Nanobody design against a dinitrogenase iron-molybdenum cofactor biosynthesis domain

The target is a dinitrogenase iron-molybdenum cofactor biosynthesis domain-containing protein from Bacillota.

Target sequence: MKICVSSTGNSIEGSVDGRFGRCRYFCIIDDASGEVSVVENRGCLSPGGAGVAAAQQVVDEGIDCLITGNLGPNAMEILNAAGVKTYSAPGLGIGKAVDMLKSGQLEQITSPVSHHFGMRHGGGGQG

Starting nanobody, numbered sequentially along the chain: EVQLVESGGGLVQAGGSLRLSCVASGINVRSNALAWYRQPPGNERDWVATILLELELYADSVKGRFTVSRDNAKNTLYLQMNSLEPEDTATYYCWDFDNKIWGQGTLVTVSS

The predicted pose of the binder on its target:
Amino acid sequence: MKICVSSTGNSIEGSVDGRFGRCRYFCIIDDASGEVSVVENRGCLSPGGAGVAAAQQVVDEGIDCLITGNLGPNAMEILNAAGVKTYSAPGLGIGKAVDMLKSGQLEQITSPVSHHFGMRHGGGGQG
Amino acid sequence: EVQLVESGGGLVQAGGSLRLSCVASGINVRSNALAWYRQPPGNERDWVATILLELELYADSVKGRFTVSRDNAKNTLYLQMNSLEPEDTATYYCWDFDNKIWGQGTLVTVSS
């Protein structure tokens, strides 16, 4: 199983970056072969469509599971169409996030996290 | 420059234990993704264990017998090998995923 994590650091040192399209790096872990790589998110330098470019890169890498935080609707559409399962764990350490994914403890992202709350919704948020 | 130097290999009886060390220079073992691989005589290198921050991954053939760890103060990666079997005979290498550098290897021979 190939797991991709959007990272806040310039290597494996950081935590899960909540910004999928604008994170600087992806940490890719294959839990069957033990292979670990850190690649630049080519989309973060894109003048527009960073989330789309990042999603295409994730698909091209053959990722089974993505751990991130915020997914835009276009990125999510690409990832869903390619069968990439997406999970939310912003701010967790990368190793902990992967461990929680493998034990079924992460929440799967089923819709884009951003929606039109331009009108104030009063009180209690849902995560 | 990055260097990895393995040590601690040798001859050991089946059922015995051995601890391998990989002393690193030019990197920080705390923050790099590091692994142990082994090459049995006449075979390809096989993955053994990976350590990445809090995460430890093990090949199925060594789970429960081998433990990867590190000592950040000594900038050293370890592999504790318990309940050794003749099939564990190999040259053991440490690997740095970030810099794509191998160590020189240390030979482990497990006799029956």

All structures and effects on binding described here are computer predictions, not laboratory measurements.

The first candidate puts tryptophan in place of the binder's Ala33 in CDR1 and leucine in place of Phe97 in CDR3. Ala33 rests against target Val36, and Phe97 lies along the target strand from Gly34 to Val36. The modelled interface deteriorates sharply, and the starting design remains the reference, the best design so far. No reliable binding pose emerges. Tryptophan may overfill a tight space, or leucine may cover the strand less well than a flat ring.

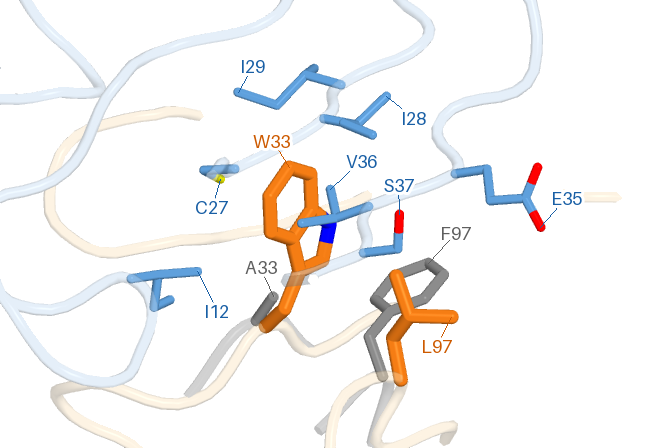
Trp33 and Leu97 overlaid on the reference pose near target Ile12, Glu35 and Val36, with old side chains gray, new ones orange and target residues blue. Each close-up shows one of several predicted models, with close polar atoms joined by dashes; a bond that most other predictions lack is treated as absent in the text.

Next come valine in place of Leu55 and leucine in place of Glu56, both in CDR2. Leu55 touches target Ile29, Gly95 and Val98, while Glu56 has no lasting contact. This pair is dropped, because the modelled interface deteriorates badly. The binder's position becomes uncertain, perhaps because the shorter valine cannot reach the nonpolar patch.

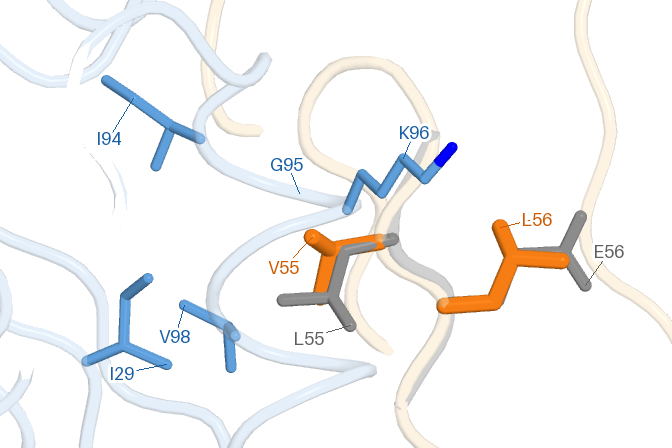
Val55 and Leu56 overlaid near target Ile29, Gly95 and Val98.

The third candidate has lysine in place of CDR2's Leu57, which leans on target Asp31, and isoleucine in place of Phe97, the ring on the strand. A steep deterioration of the modelled interface leaves the reference unchanged. No convincing pose forms, so any attraction between lysine and aspartate appears insufficient to offset the changes in packing.

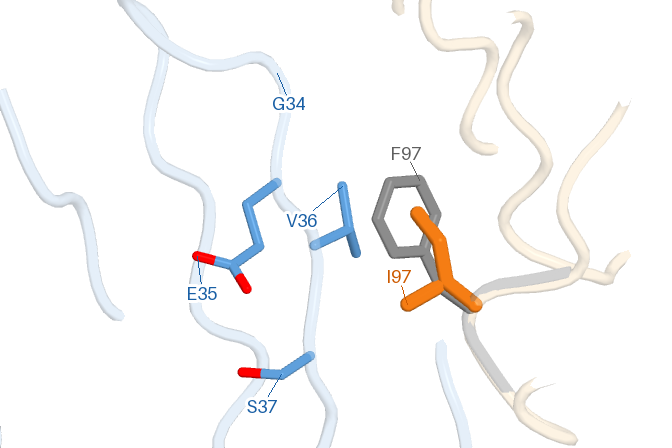
Ile97 overlaid near target Gly34, Glu35 and Val36.

Two other CDR2 swaps put methionine in place of Leu52 and aspartate in place of Glu54. Leu52 contacts target Ile12 and Val36, and Glu54 hydrogen-bonds to the backbone of target Lys96. The modelled interface improves, and this candidate becomes the reference. Met52 keeps both contacts and adds target Ile29 and Ile94, although Leu55 loses its hold on Ile29. Asp54 only grazes target Gly95 and Lys96. Fuller hydrophobic packing by the long, flexible methionine is a plausible explanation, but the swaps are not tested separately.

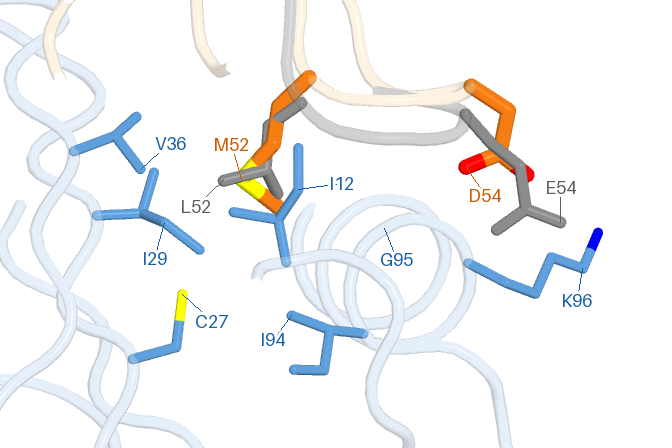
Met52 and Asp54 with target Ile12, Ile29, Val36, Ile94 and Lys96.

The following candidate puts serine in place of both Asp54 and Leu57. The aspartate has only those faint contacts, whereas the leucine now sits against target Asp31 and Lys102. Here the modelled interface deteriorates greatly, and neither swap is kept. There is no dependable pose. Leu57 has more packing to lose, which makes its replacement the likelier cause.

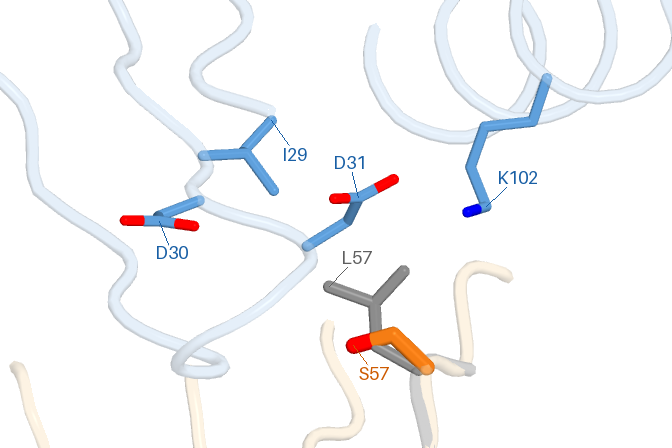
Ser57 overlaid near target Asp31 and Lys102.

Serine in place of Thr50, in CDR2, is paired with leucine in place of Met52. Thr50 hydrogen-bonds to the backbone of target Gly34, and Met52 touches the target's Ile12, Ile29, Val36 and Ile94. The modelled interface deteriorates severely, so the reference stands. The model finds no secure placement. Serine retains a hydroxyl and Leu52 is tolerated in the starting design, so threonine's methyl group may matter, perhaps by orienting the hydrogen bond.

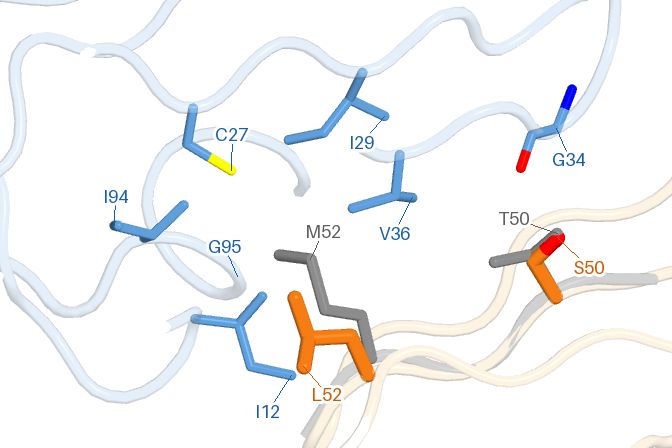
Ser50 and Leu52 overlaid near target Ile12, Gly34, Val36 and Ile94.

Another candidate has phenylalanine in place of Met52, within that same hydrophobic cluster, and glutamate in place of Leu53, which contacts target Ile12 and Glu13. With these swaps the modelled interface improves, giving a new reference. Phe52 meets target Ile12, Val36, Ile94 and Gly95, and Asp54 now touches target Asp99. Glu53 lies against target Gly93 and Gly95 and hydrogen-bonds to the backbone of Ile94, Gly95 and Lys96. These three residues begin a helix, where free backbone NH groups and a partial positive charge suit a carboxylate. Capping this helix probably helps, though the new ring may contribute too.

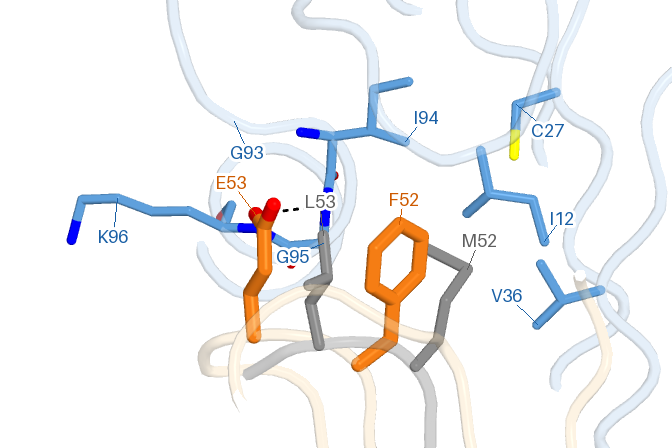
Phe52 and Glu53 with target Ile12, Val36 and Gly93 to Lys96.

Now alanine goes in place of Ser31 in CDR1, and threonine in place of Glu56. Neither old residue has a consistent target contact in the reference. The result is an improvement in the modelled interface, and both swaps are carried forward. Ala31 settles against target Glu13, while Thr56 still makes no stable contact. Removing a negative charge near an acidic surface could help, but the contacts explain little here.

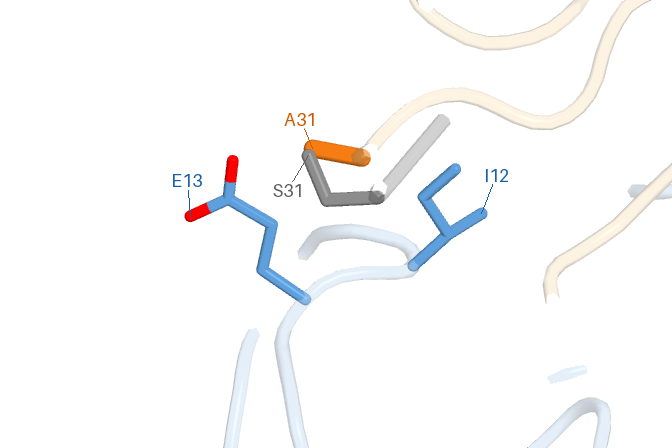
Ala31 beside target Ile12 and Glu13.

Serine in place of Asp54 returns, this time with tryptophan in place of Phe97. Asp54 sits against the similarly charged target Asp99, and Phe97 covers target Glu35 and Val36. The modelled interface deteriorates, and the reference is retained. Yet Ser54 hydrogen-bonds to Asp99, and Trp97 keeps the strand contacts while adding a hydrogen bond to the backbone of target Gly34. These apparently favorable contacts do not account for the decline.

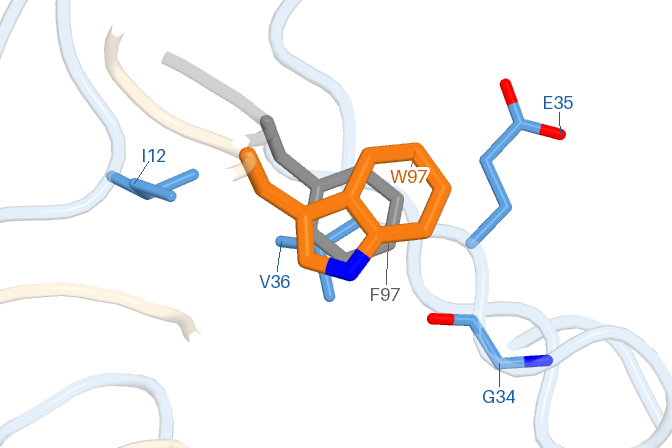
Trp97 with target Gly34, Glu35 and Val36.

The next candidate combines methionine in place of Leu57, which touches target Asp31 and Lys102, with isoleucine in place of Phe97, over target Glu35 and Val36. The modelled interface suffers a large deterioration, and the swaps are discarded. No trustworthy pose remains. Both new side chains are hydrophobic, which suggests that shape matters at one or both positions.

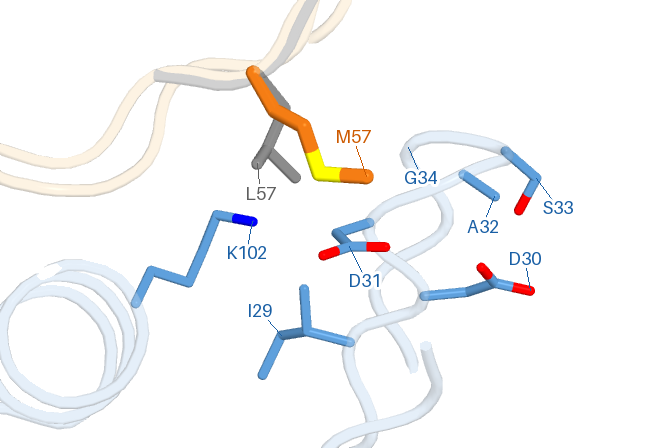
Met57 overlaid near target Asp31 and Lys102.

Serine in place of Leu55 is then tried with methionine in place of Phe97. Leu55 now lies against Gly95, Val98 and Asp99 of the target helix, while Phe97 lies on the strand. The reference stays, as the modelled interface deteriorates markedly. The binder has no well-defined position, possibly because both swaps remove packing surface.

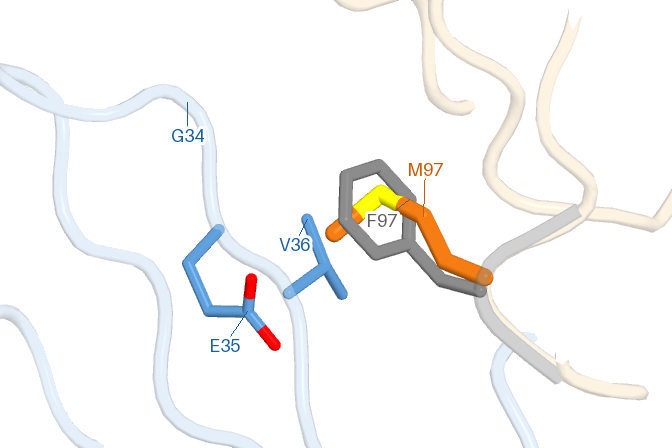
Met97 overlaid near target Gly34, Glu35 and Val36.

At the same helix and strand contacts, another candidate takes valine in place of Leu55 and serine in place of Phe97. The modelled interface deteriorates heavily, and this pair is also set aside. The pose is unresolved, and both side chains may be too short to reach their former partners.

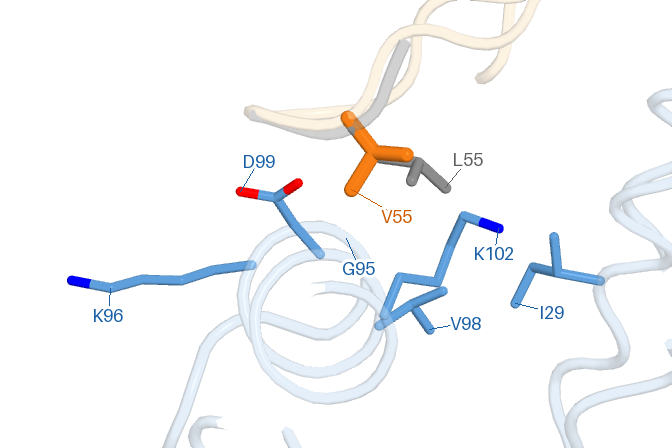
Val55 overlaid near target Gly95, Val98 and Asp99.

Alanine in place of Thr50, the hydrogen-bond partner of target Gly34, comes with arginine in place of Leu55, on the target helix. A major deterioration of the modelled interface follows, leaving the reference intact. No credible pose is found. Alanine cannot make the side-chain hydrogen bond, and arginine may fit poorly beside target Val98 despite the nearby Asp99.

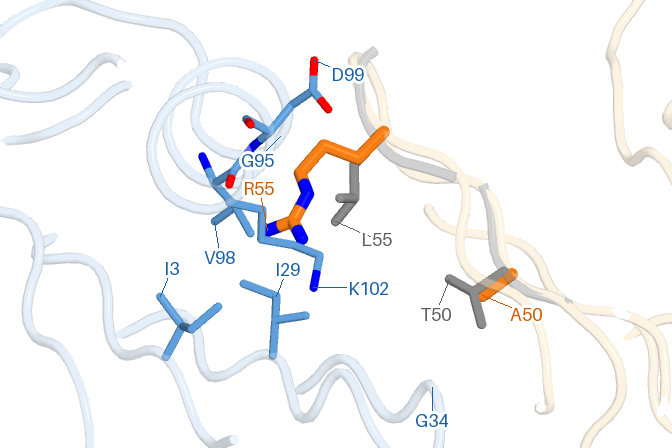
Ala50 and Arg55 overlaid near target Gly34, Val98 and Asp99.

A further candidate puts tryptophan in place of Phe52 and serine in place of Leu55. Phe52 touches target Ile12, Val36, Ile94 and Gly95, and Leu55 covers the adjoining helix surface. The modelled interface deteriorates drastically, so neither swap survives. The binder adopts a different pose, with Trp52 against target Leu92 and Lys96 and Ser55 without a regular partner. An oversized ring, the missing leucine or both could explain the move.

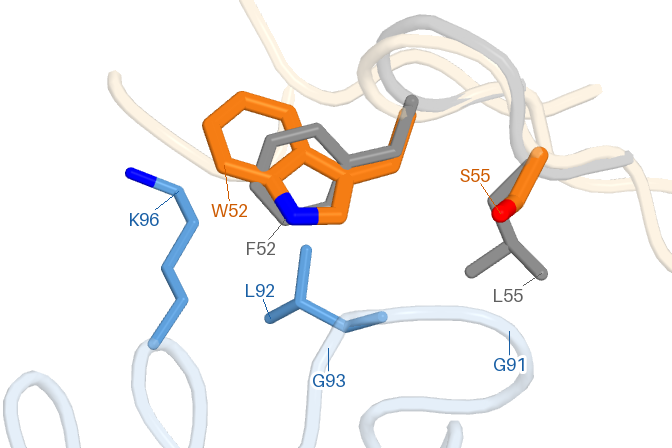
Trp52 and Ser55 near target Leu92 and Lys96, with the old binder overlaid on the new pose.

Isoleucine in place of Phe52 and valine in place of Leu55 alter those same cluster and helix contacts. Again the modelled interface deteriorates steeply, and the reference holds. The model cannot place the binder with confidence. Both replacements are smaller and branch close to the backbone, so they may leave gaps.

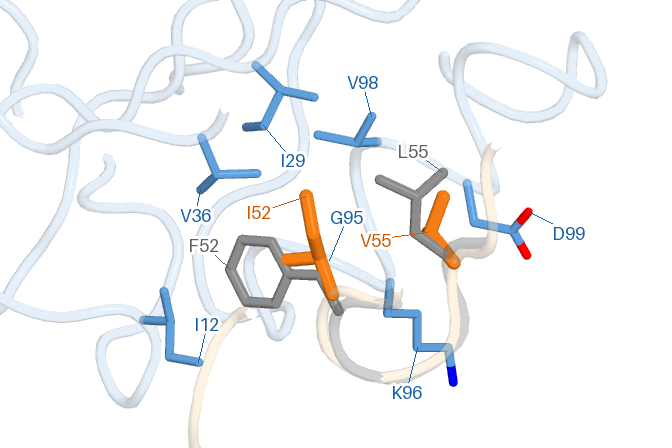
Ile52 and Val55 overlaid near target Ile12, Val36 and Val98.

Tryptophan in place of Ala31, beside target Glu13, is combined with valine in place of Phe97, over target Glu35 and Val36. This candidate's modelled interface deteriorates greatly, and it is not kept. No reliable pose results, perhaps through crowding at position 31 or lost coverage of the strand.

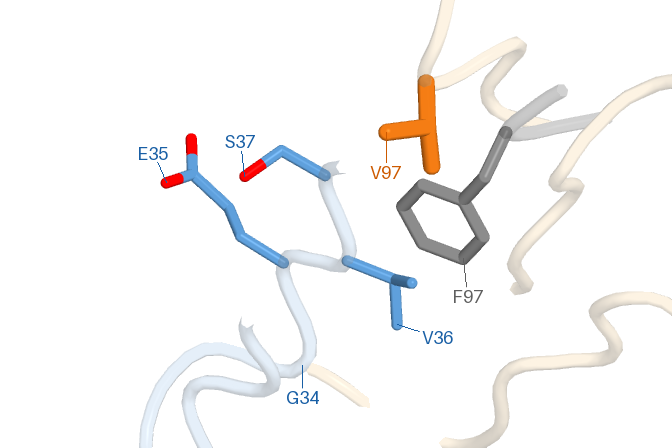
Val97 near target Gly34, Glu35 and Val36.

The best design overall is therefore the reference carrying Ala31, Phe52, Glu53, Asp54 and Thr56. Its interface is confidently predicted and is a large improvement on the start.

Final sequence: EVQLVESGGGLVQAGGSLRLSCVASGINVRANALAWYRQPPGNERDWVATIFEDLTLYADSVKGRFTVSRDNAKNTLYLQMNSLEPEDTATYYCWDFDNKIWGQGTLVTVSS

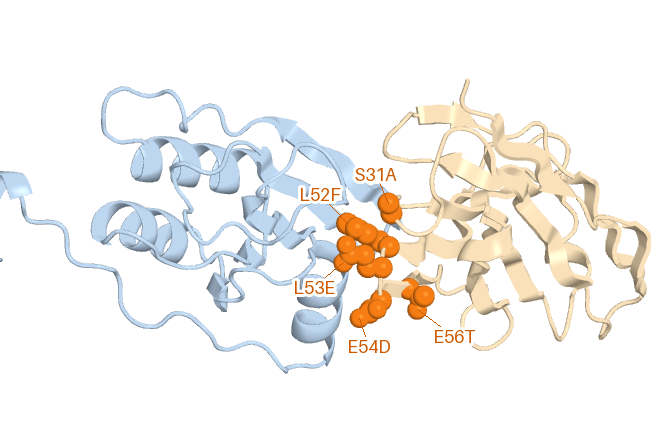
The whole final complex, with the target pale blue, the binder pale orange and side chains that differ from the start as orange spheres.

The predictions favor a binder whose CDR2 spans the target's strand and helix. That means a hydrophobe such as phenylalanine at 52 against target Ile12, Val36 and Ile94, glutamate at 53 for the start of the helix, and leucines at 55 and 57. Thr50 bonds to the backbone of target Gly34, framework Trp47 covers target Ala32 to Gly34, and Phe97 lies on the strand. Small residues appear to suit binder positions 31 and 33.

The predictions disfavor candidates that add bulk in CDR1, put tryptophan at 52, or replace Thr50, Leu55, Leu57 or Phe97, even conservatively. Because every swap is tested with a partner, these preferences are inferences from combinations, and the individual contributions remain uncertain.